A tyrosine on a loop of the target, a YdhG-like domain-containing protein from Gammaproteobacteria, is the landmark of this site: all three CDRs of the starting nanobody reach it. No binding was measured, and every structure and effect described here comes from a predictive model.

Target: MKGNDTLDLISIANSLEEFIQTCVPDSTKVSKYGGALFTLKPEEKEGQFCGVFIYSAHVQLSFSNGPQLKDERRVLSGSGKSRRHINFKDIDTIDYDYLKDLICQAALL

Starting nanobody: QVQLVESGGGLVQPGRSLRLSCAASGYSDDFAAMAWYRQAPGKQRELVASIGILESPEYADSVKGRFTISRDNGKNTVYLQMNSLKPEDTAVYYCNVPLDEYWGQGTQVTVSS

Modelled complex:
């Protein structure tokens, strides 16, 4: 691991959070679990549609209702009942058009 | 298999302190966040405190200023320092990994004269 991994991870997380806000401007960002949850219904847990969380070696974009998303490229991972995620170590490898589609789908659920 | 093992519970008098520990084993990666929940008899389980990998702690209003959550980076171990304990803090305390839905078996904390 390089000595700058924490700063790189923070940069990735900030970029993802800003991207989500651009995709869903009406959403509310809630600081939780050392990261951010995004919701269209801040009074209710069921309104949370995605979140950004920092791990030791990557940043995770998490979707609350992952199995309900149309994911033709099969980029989503996870074995839980509802949560699915994509892990990022380098923001430059992201297909932003595809990611926007997933985020917008998640927000409409 | 991920297992969370809590320790440090017990019976104490009001105004005293306890320190809870939770060690995670059987994992393949670090956890982004770890948390403590508690459940008193006849009540719903409630979040007490949570902490992320970069140590951004959050607390329930009822424990702010009395409890401190901390973690040992890279070890997937979380602690809860509980000061100025009150009878209302009596509960089973559970360690939790909220993003991956892992729970410990719980440790009893009883605050009584």
């Amino acid at each position: 691991m390089k000595g700058n991994d924490t700063l790189d991870l923070i940069s990735i997380a900030n970029s993802l959070e800003e991207f989500i806000q651009t995709c869903v401007p009406d959403s509310t960002k809630v600081s939780k679990y050392g990261g951010a949850l995004f919701t269209l219904k801040p009074e209710e847990k069921e309104g949370q549609f995605c979140g950004v969380f920092i791990y030791s070696a990557h940043v995770q974009l998490s979707f609350s209702n992952g199995p309900q998303l149309k994911d033709e490229r099969r980029v989503l991972s996870g074995s839980g009942k509802s949560r699915r995620h994509i892990n990022f170590k380098d923001i430059d490898t992201i297909d932003y058009d595809y990611l926007k589609d997933l985020i917008c789908q998640a927000a409409l659920l | 298999q991920v297992q969370l093992v809590e320790s440090g519970g017990g019976l104490v008098q009001p105004g005293r302190s306890l320190r809870l520990s939770c060690a995670a084993s059987g994992y393949s990666d670090d956890f982004a966040a770890m948390a403590w929940y508690r459940q008193a008899p006849g009540k719903q389980r409630e979040l007490v405190a949570s902490i992320g990998i970069l140590e951004s702690p959050e607390y329930a209003d009822s424990v702010k200023g009395r409890f401190t959550i901390s973690r040992d980076n890279g070890k997937n171990t979380v602690y809860l320092q509980m000061n100025s304990l009150k009878p209302e803090d009596t509960a089973v305390y559970y360690c939790n990994v909220p993003l991956d839905e892992y729970w410990g078996q719980g440790t009893q904390v009883t605050v009584s004269s």

Numbering runs sequentially along each chain, without an antibody scheme. The tyrosine is target Y33, and the binder's A33, S50, P98 and L99 lie against it. Binder L99 also meets target F53 and hydrogen-bonds through its backbone to R83. Binder A32, I53 and L54 cover target I10, I54 and Y55, while binder D30 hydrogen-bonds to target S56 and binder E58 rests on target K32. Substitutions always refer to the binder, and each variant is compared with the working design, the best so far, initially this starting sequence.

P98D, in CDR3, is predicted to impair binding. The proline rests against target Y33, and with aspartate the model cannot place the binder reliably. In this setting, trading a rigid, nonpolar ring for a charge may weaken that contact or loosen the loop.

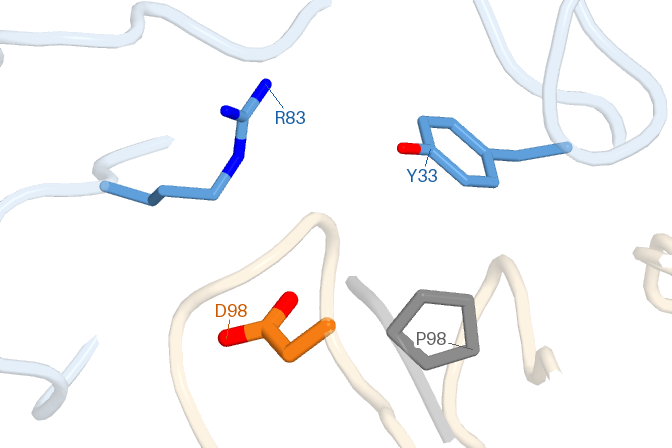
P98D near target Y33 and R83, with the old side chain gray, the new one orange and target residues blue. In every panel, a dashed line is a polar contact in that particular model; the description keeps to bonds found in a majority of the models.

Together, L99F and D100E also impair predicted binding. Binder L99 lies against target Y33 and F53, whereas D100 only grazes target Y55. No dependable complex emerges. Phenylalanine may be too bulky for the leucine's place, but the longer acid could contribute too.

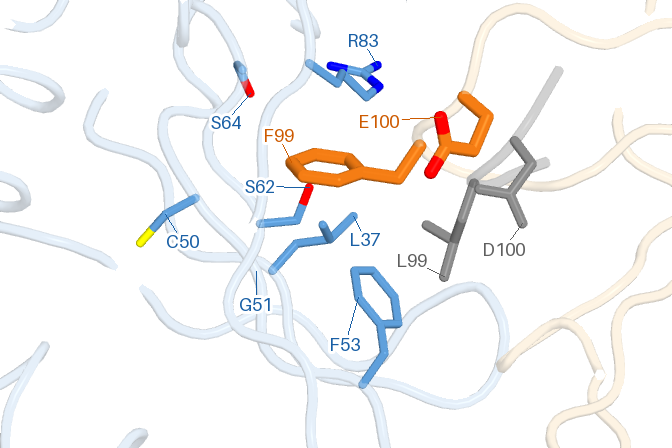
L99F and D100E with target residues including L37, F53 and R83.

Pairing D30N with P98D is predicted to impair binding. In CDR1, D30 hydrogen-bonds to target S56, which asparagine could also do in principle, but the variant's placement is uncertain. P98D alone has a similar effect, so little can be concluded about D30N.

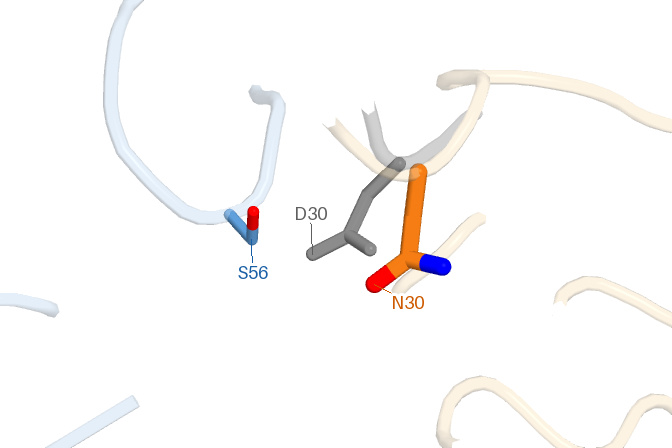
D30N beside target S56.

For D100Y, the prediction is a severe impairment of binding. The aspartate's faint contact with target Y55 does not explain so large an effect, and the new arrangement is unresolved. Perhaps the ring crowds the interface, or the negative charge is useful near target R83.

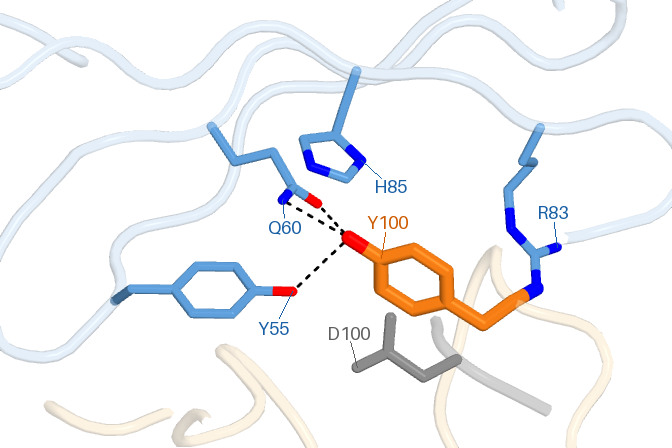
D100Y among target Y55, Q60, R83 and H85.

L99Y is predicted to impair binding sharply. Leucine fits against target Y33 and F53 while its backbone bonds to R83; with tyrosine, the binder has no well-defined position. The likely reading is that this spot suits a compact hydrocarbon better than a long, flat ring with a hydroxyl to satisfy.

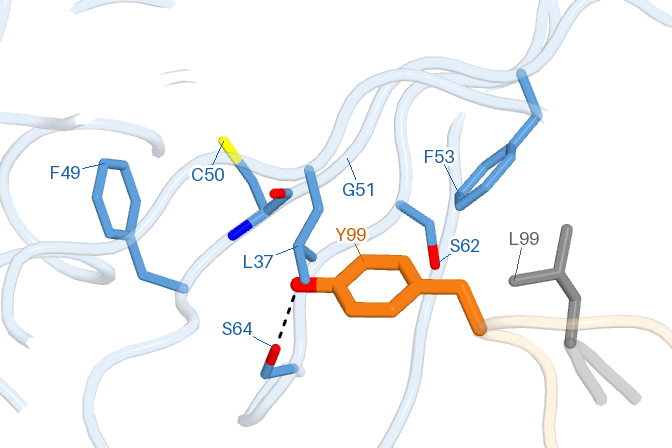
L99Y with target residues including L37, F49, F53 and S62.

Combining D30E, G52H and L99N greatly impairs predicted binding. The variant lengthens the acid that bonds to target S56, adds a ring where CDR2 skims target Y33 and G34, and puts a polar amide in place of the leucine against target F53. Any of these might explain why the model settles on no clear complex.

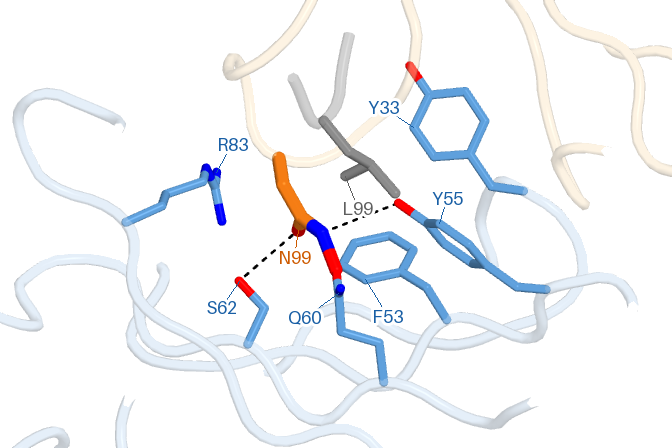
L99N with target residues including Y33, F53, Y55 and R83.

G52E with E58N, both in CDR2, is predicted to impair binding. Glutamate adds bulk and charge where glycine passes close to target Y33 and G34, and asparagine shortens and neutralizes the side chain lying along target K32. The resulting contacts are too uncertain to separate these effects.

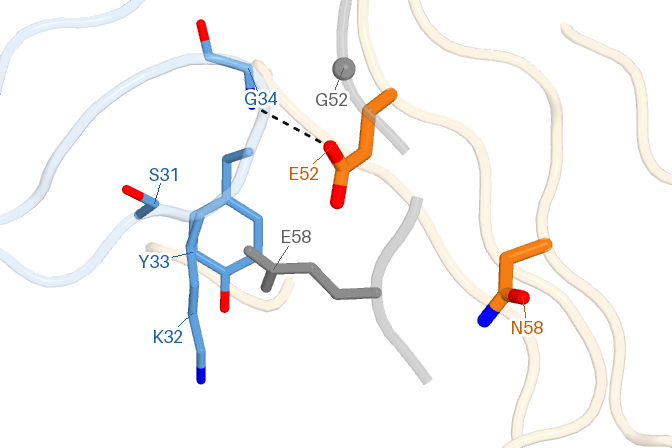
G52E and E58N beside target S31, K32, Y33 and G34.

Making S28T, P98F and L99F together is predicted to impair binding heavily. Binder S28 has no consistent partner, but P98 and L99 both touch target Y33. Two phenyl rings might overfill that space, though the model offers no trustworthy arrangement to confirm it.

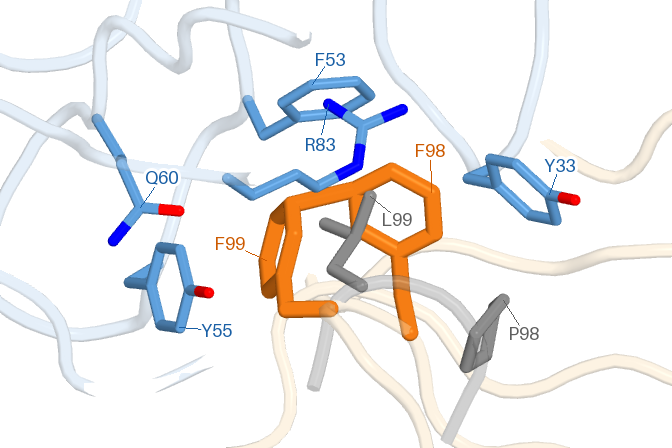
L99F and P98F with target residues including Y33, F53 and Y55.

With G52N, I53L and P98A, predicted binding is again much impaired. The variant fills the glycine's space near target G34, moves the branch of the side chain lying on target I54 and Y55, and removes the proline ring from target Y33. The complex is poorly defined, and no one substitution can be blamed.

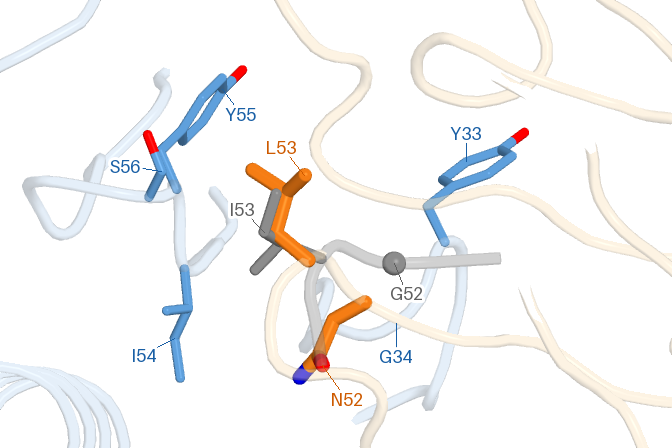
I53L and G52N with target residues including Y33, G34, I54 and Y55.

P98R, L99D and D100S rewrite the middle of CDR3 and are predicted to impair binding severely. Charges replace both nonpolar residues against target Y33, and the acid near target Y55 is lost. No reliable placement results. Burying aspartate against target F53 would probably be costly, since a carboxylate gives up water reluctantly.

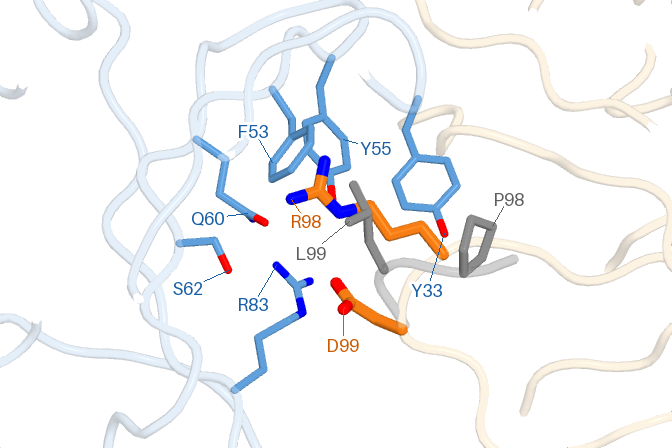
L99D and P98R, with the variant laid onto the earlier design's pose, near target Y33, F53 and R83.

E58H leaves predicted binding essentially unchanged. The glutamate's contact with target K32 gives way to a light brush of histidine against target S31. Meanwhile binder L47 comes to rest on target K32 and Y33, and binder S50 bonds to the Y33 backbone. These gains may offset the loss, and the starting sequence remains the working design.

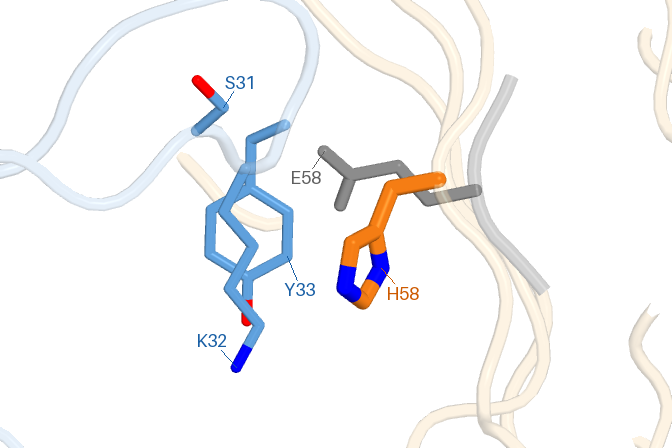
E58H beside target S31, K32 and Y33.

A large impairment of binding is predicted for G52I with L54Y. Binder L54 sits on the nonpolar pair of target I10 and I54, and G52 passes close to target G34. Both substitutions add bulk, which may obstruct the approach of CDR2, but the variant's geometry is unresolved.

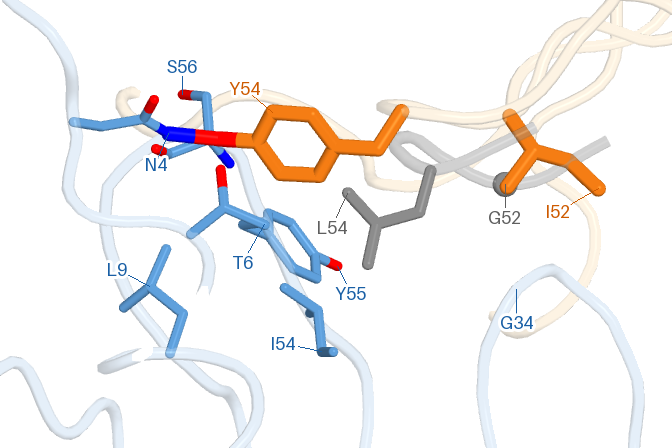
L54Y and G52I with target residues including T6, L9, G34 and I54.

A33P with I53V is predicted to improve binding greatly. The binder shifts on the target, with P33 keeping the alanine's contact with target Y33. Binder V53 gives up target I54, lies against F53 and Y55, and forms a main-chain hydrogen bond with the Y33 backbone. Binder F31 gains a backbone bond to target Y55, and binder L54 and L99 reach target Y55 and L37 respectively. Binder D30 loses target S56, and binder A32 loosens from target Y55. Proline may stiffen CDR1 while the smaller valine lets CDR2 settle closer, though neither is tested alone. Both enter the working design.

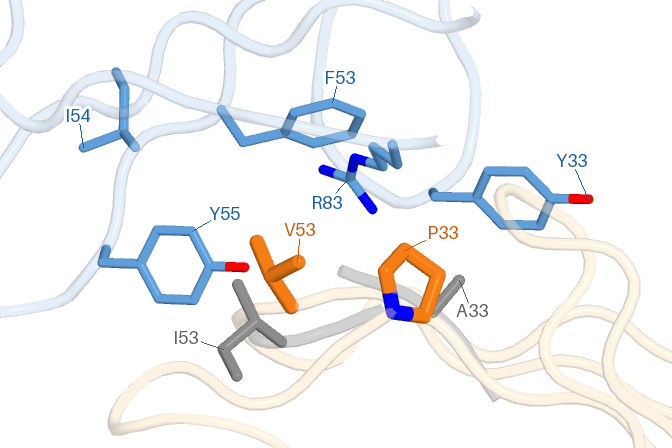
I53V and A33P, with the old binder laid onto the new pose, near target Y33, F53, I54 and Y55.

Y102S, at the end of CDR3, improves predicted binding. The tyrosine lies on target G80 and K81 and bonds to the K81 backbone, while serine only grazes K81. Binder V2 and Y27 now reach target G80, and binder A35 meets target Y33, although binder V53 loses target F53 and binder L99 loses target Y33. Removing the ring may let the binder seat more comfortably against the G80 loop. The working design takes on Y102S.

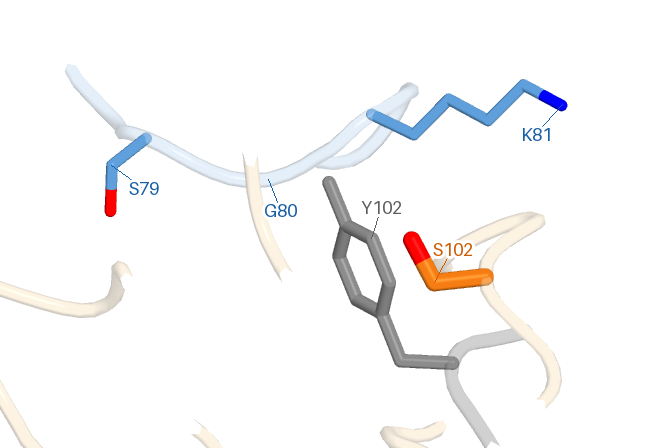
Y102S beside target S79, G80 and K81.

The combination of A32G, E55G and P98D is predicted to improve binding. The binder shifts again. Where P98 touched target Y33 and bonded through its backbone to R83, D98 lies against target Y55 and makes a backbone hydrogen bond to it. The glycines make only faint contact, G32 with target I54 and Y55, and G55 with target G34. Binder D29 gains a backbone bond to target S56, and D30 engages target A57, while binder V2, G26 and Y27 release target S79 and G80.

All three substitutions join the working design. P98D alone impaired predicted binding in the starting sequence, so either its effect depends on its surroundings or the glycines outweigh its cost.

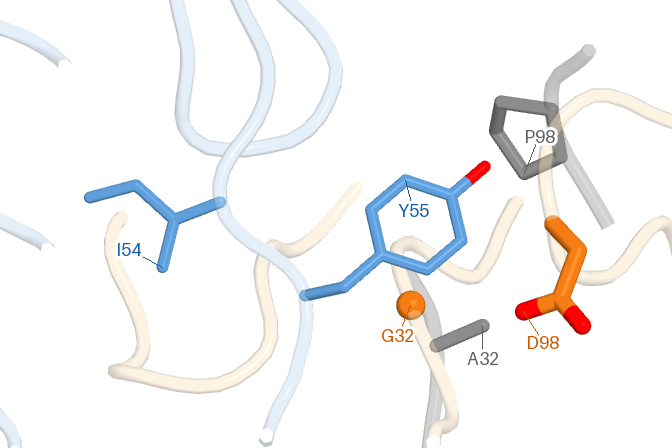
P98D and A32G, with the old binder laid onto the new pose, beside target I54 and Y55.

D30E, L54F and L99I are conservative substitutions that together are predicted to impair binding. Binder E30 keeps a hydrogen bond to target H58 and gains a salt bridge to K89, but loses the bond to the A57 backbone. Binder F54 trades target I10 for L9, and I99 keeps target Y33, F53 and the backbone bond to R83 but no longer nestles against that arginine. Binder D29 and L47 also lose their holds on target S56 and Y33. These small losses may add up to more than the salt bridge returns.

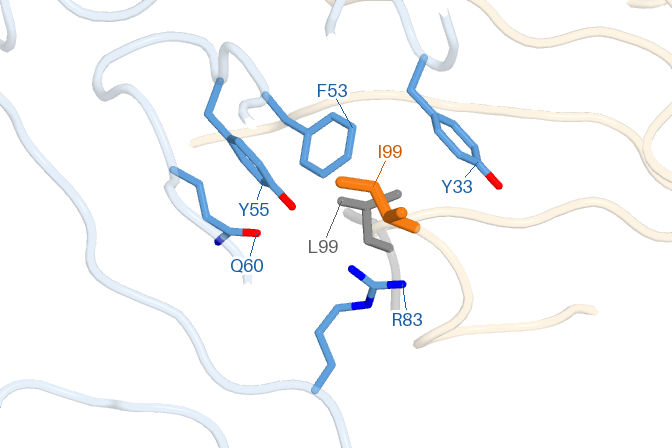
L99I with target residues including Y33, F53, Y55 and R83.

When G32N accompanies E58H, the model predicts strongly impaired binding. Binder N32 presses on target Y55, which glycine only skimmed, and H58 contacts target K32 instead of S31. Binder D100 gains a salt bridge to target R83, but D29 and D30 lose contacts with target S56, A57 and H58. E58H was neutral earlier, so asparagine displacing CDR1 is the likelier cause, though that comparison comes from a different background.

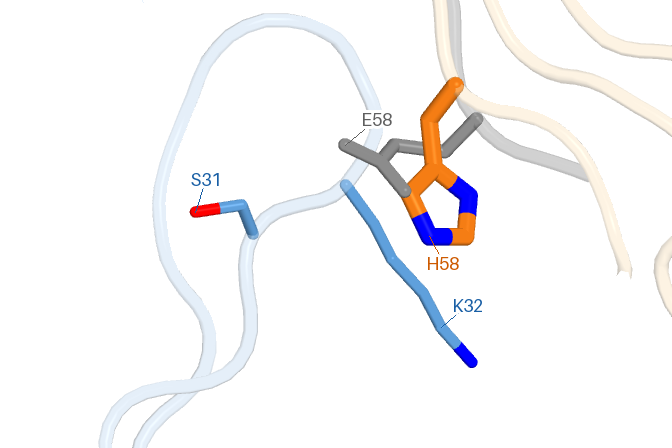
E58H beside target S31 and K32.

S50P, S56Q and L99Y are jointly predicted to impair binding by a wide margin. Proline removes the hydroxyl available to bond with the target Y33 backbone, glutamine enlarges a residue close to target G34, and tyrosine replaces the leucine against target Y33, F53 and R83. The model finds no convincing complex. L99Y was very damaging alone in the starting sequence and may be sufficient here.

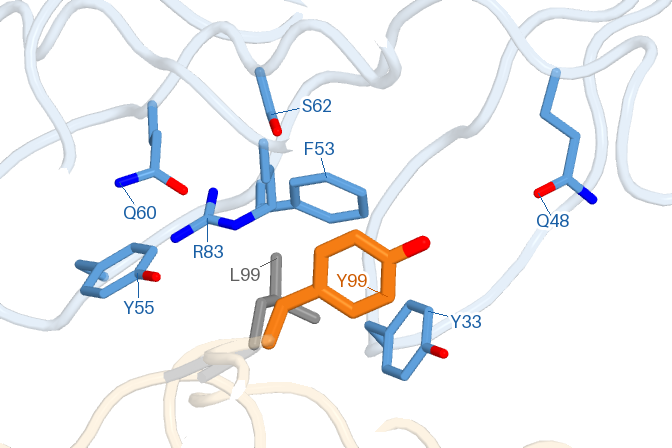
L99Y, with the variant laid onto the earlier design's pose, near target Y33, F53, Y55 and R83.

The best design overall carries A32G, A33P, I53V, E55G, P98D and Y102S. Its interface is modelled with confidence, and its predicted binding is much improved over the start.

Final nanobody: QVQLVESGGGLVQPGRSLRLSCAASGYSDDFGPMAWYRQAPGKQRELVASIGVLGSPEYADSVKGRFTISRDNGKNTVYLQMNSLKPEDTAVYYCNVDLDESWGQGTQVTVSS

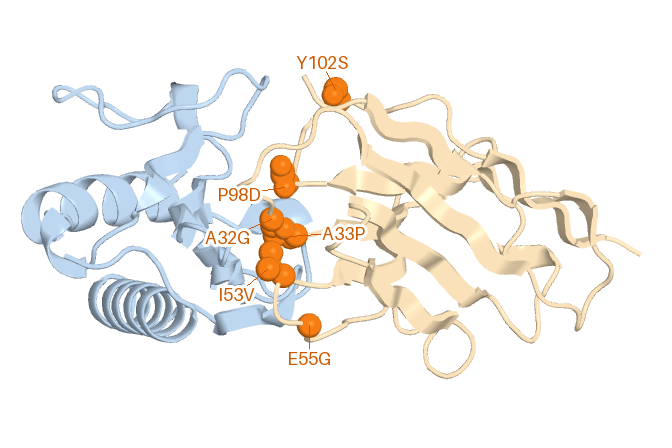
The whole final complex, with the target pale blue, the binder pale orange and side chains that differ from the start as orange spheres.

The predictions favor a binder that encloses target Y33 with mostly compact side chains. Here binder P33, A35, L47 and L99 supply nonpolar contact, S50 bonds to the tyrosine's backbone, and framework Y37 adds a hydrogen bond. Target Y55 is a second anchor, met by binder P33, V53 and D98. Leucine is the favored residue at binder position 99, against target F53, and at 54, against target T6, I10 and I54.

At the edges, the predictions favor hydrogen bonds, many involving the main chain. Binder D29, F31 and the short acid D30 hold target S56, A57 and H58, while binder E101 bonds to the backbone of target K81, S82 and R83. Small residues suit binder positions 32 and 102.

The clearest substitutions to avoid are tyrosines at binder positions 99 and 100. Every variant that replaces binder L99 or G52 fares worse, although the G52 substitutions always come with others. New salt bridges do not rescue variants that loosen CDR1, and a substitution rejected in one pose, like P98D, can deserve another test once the binder has shifted.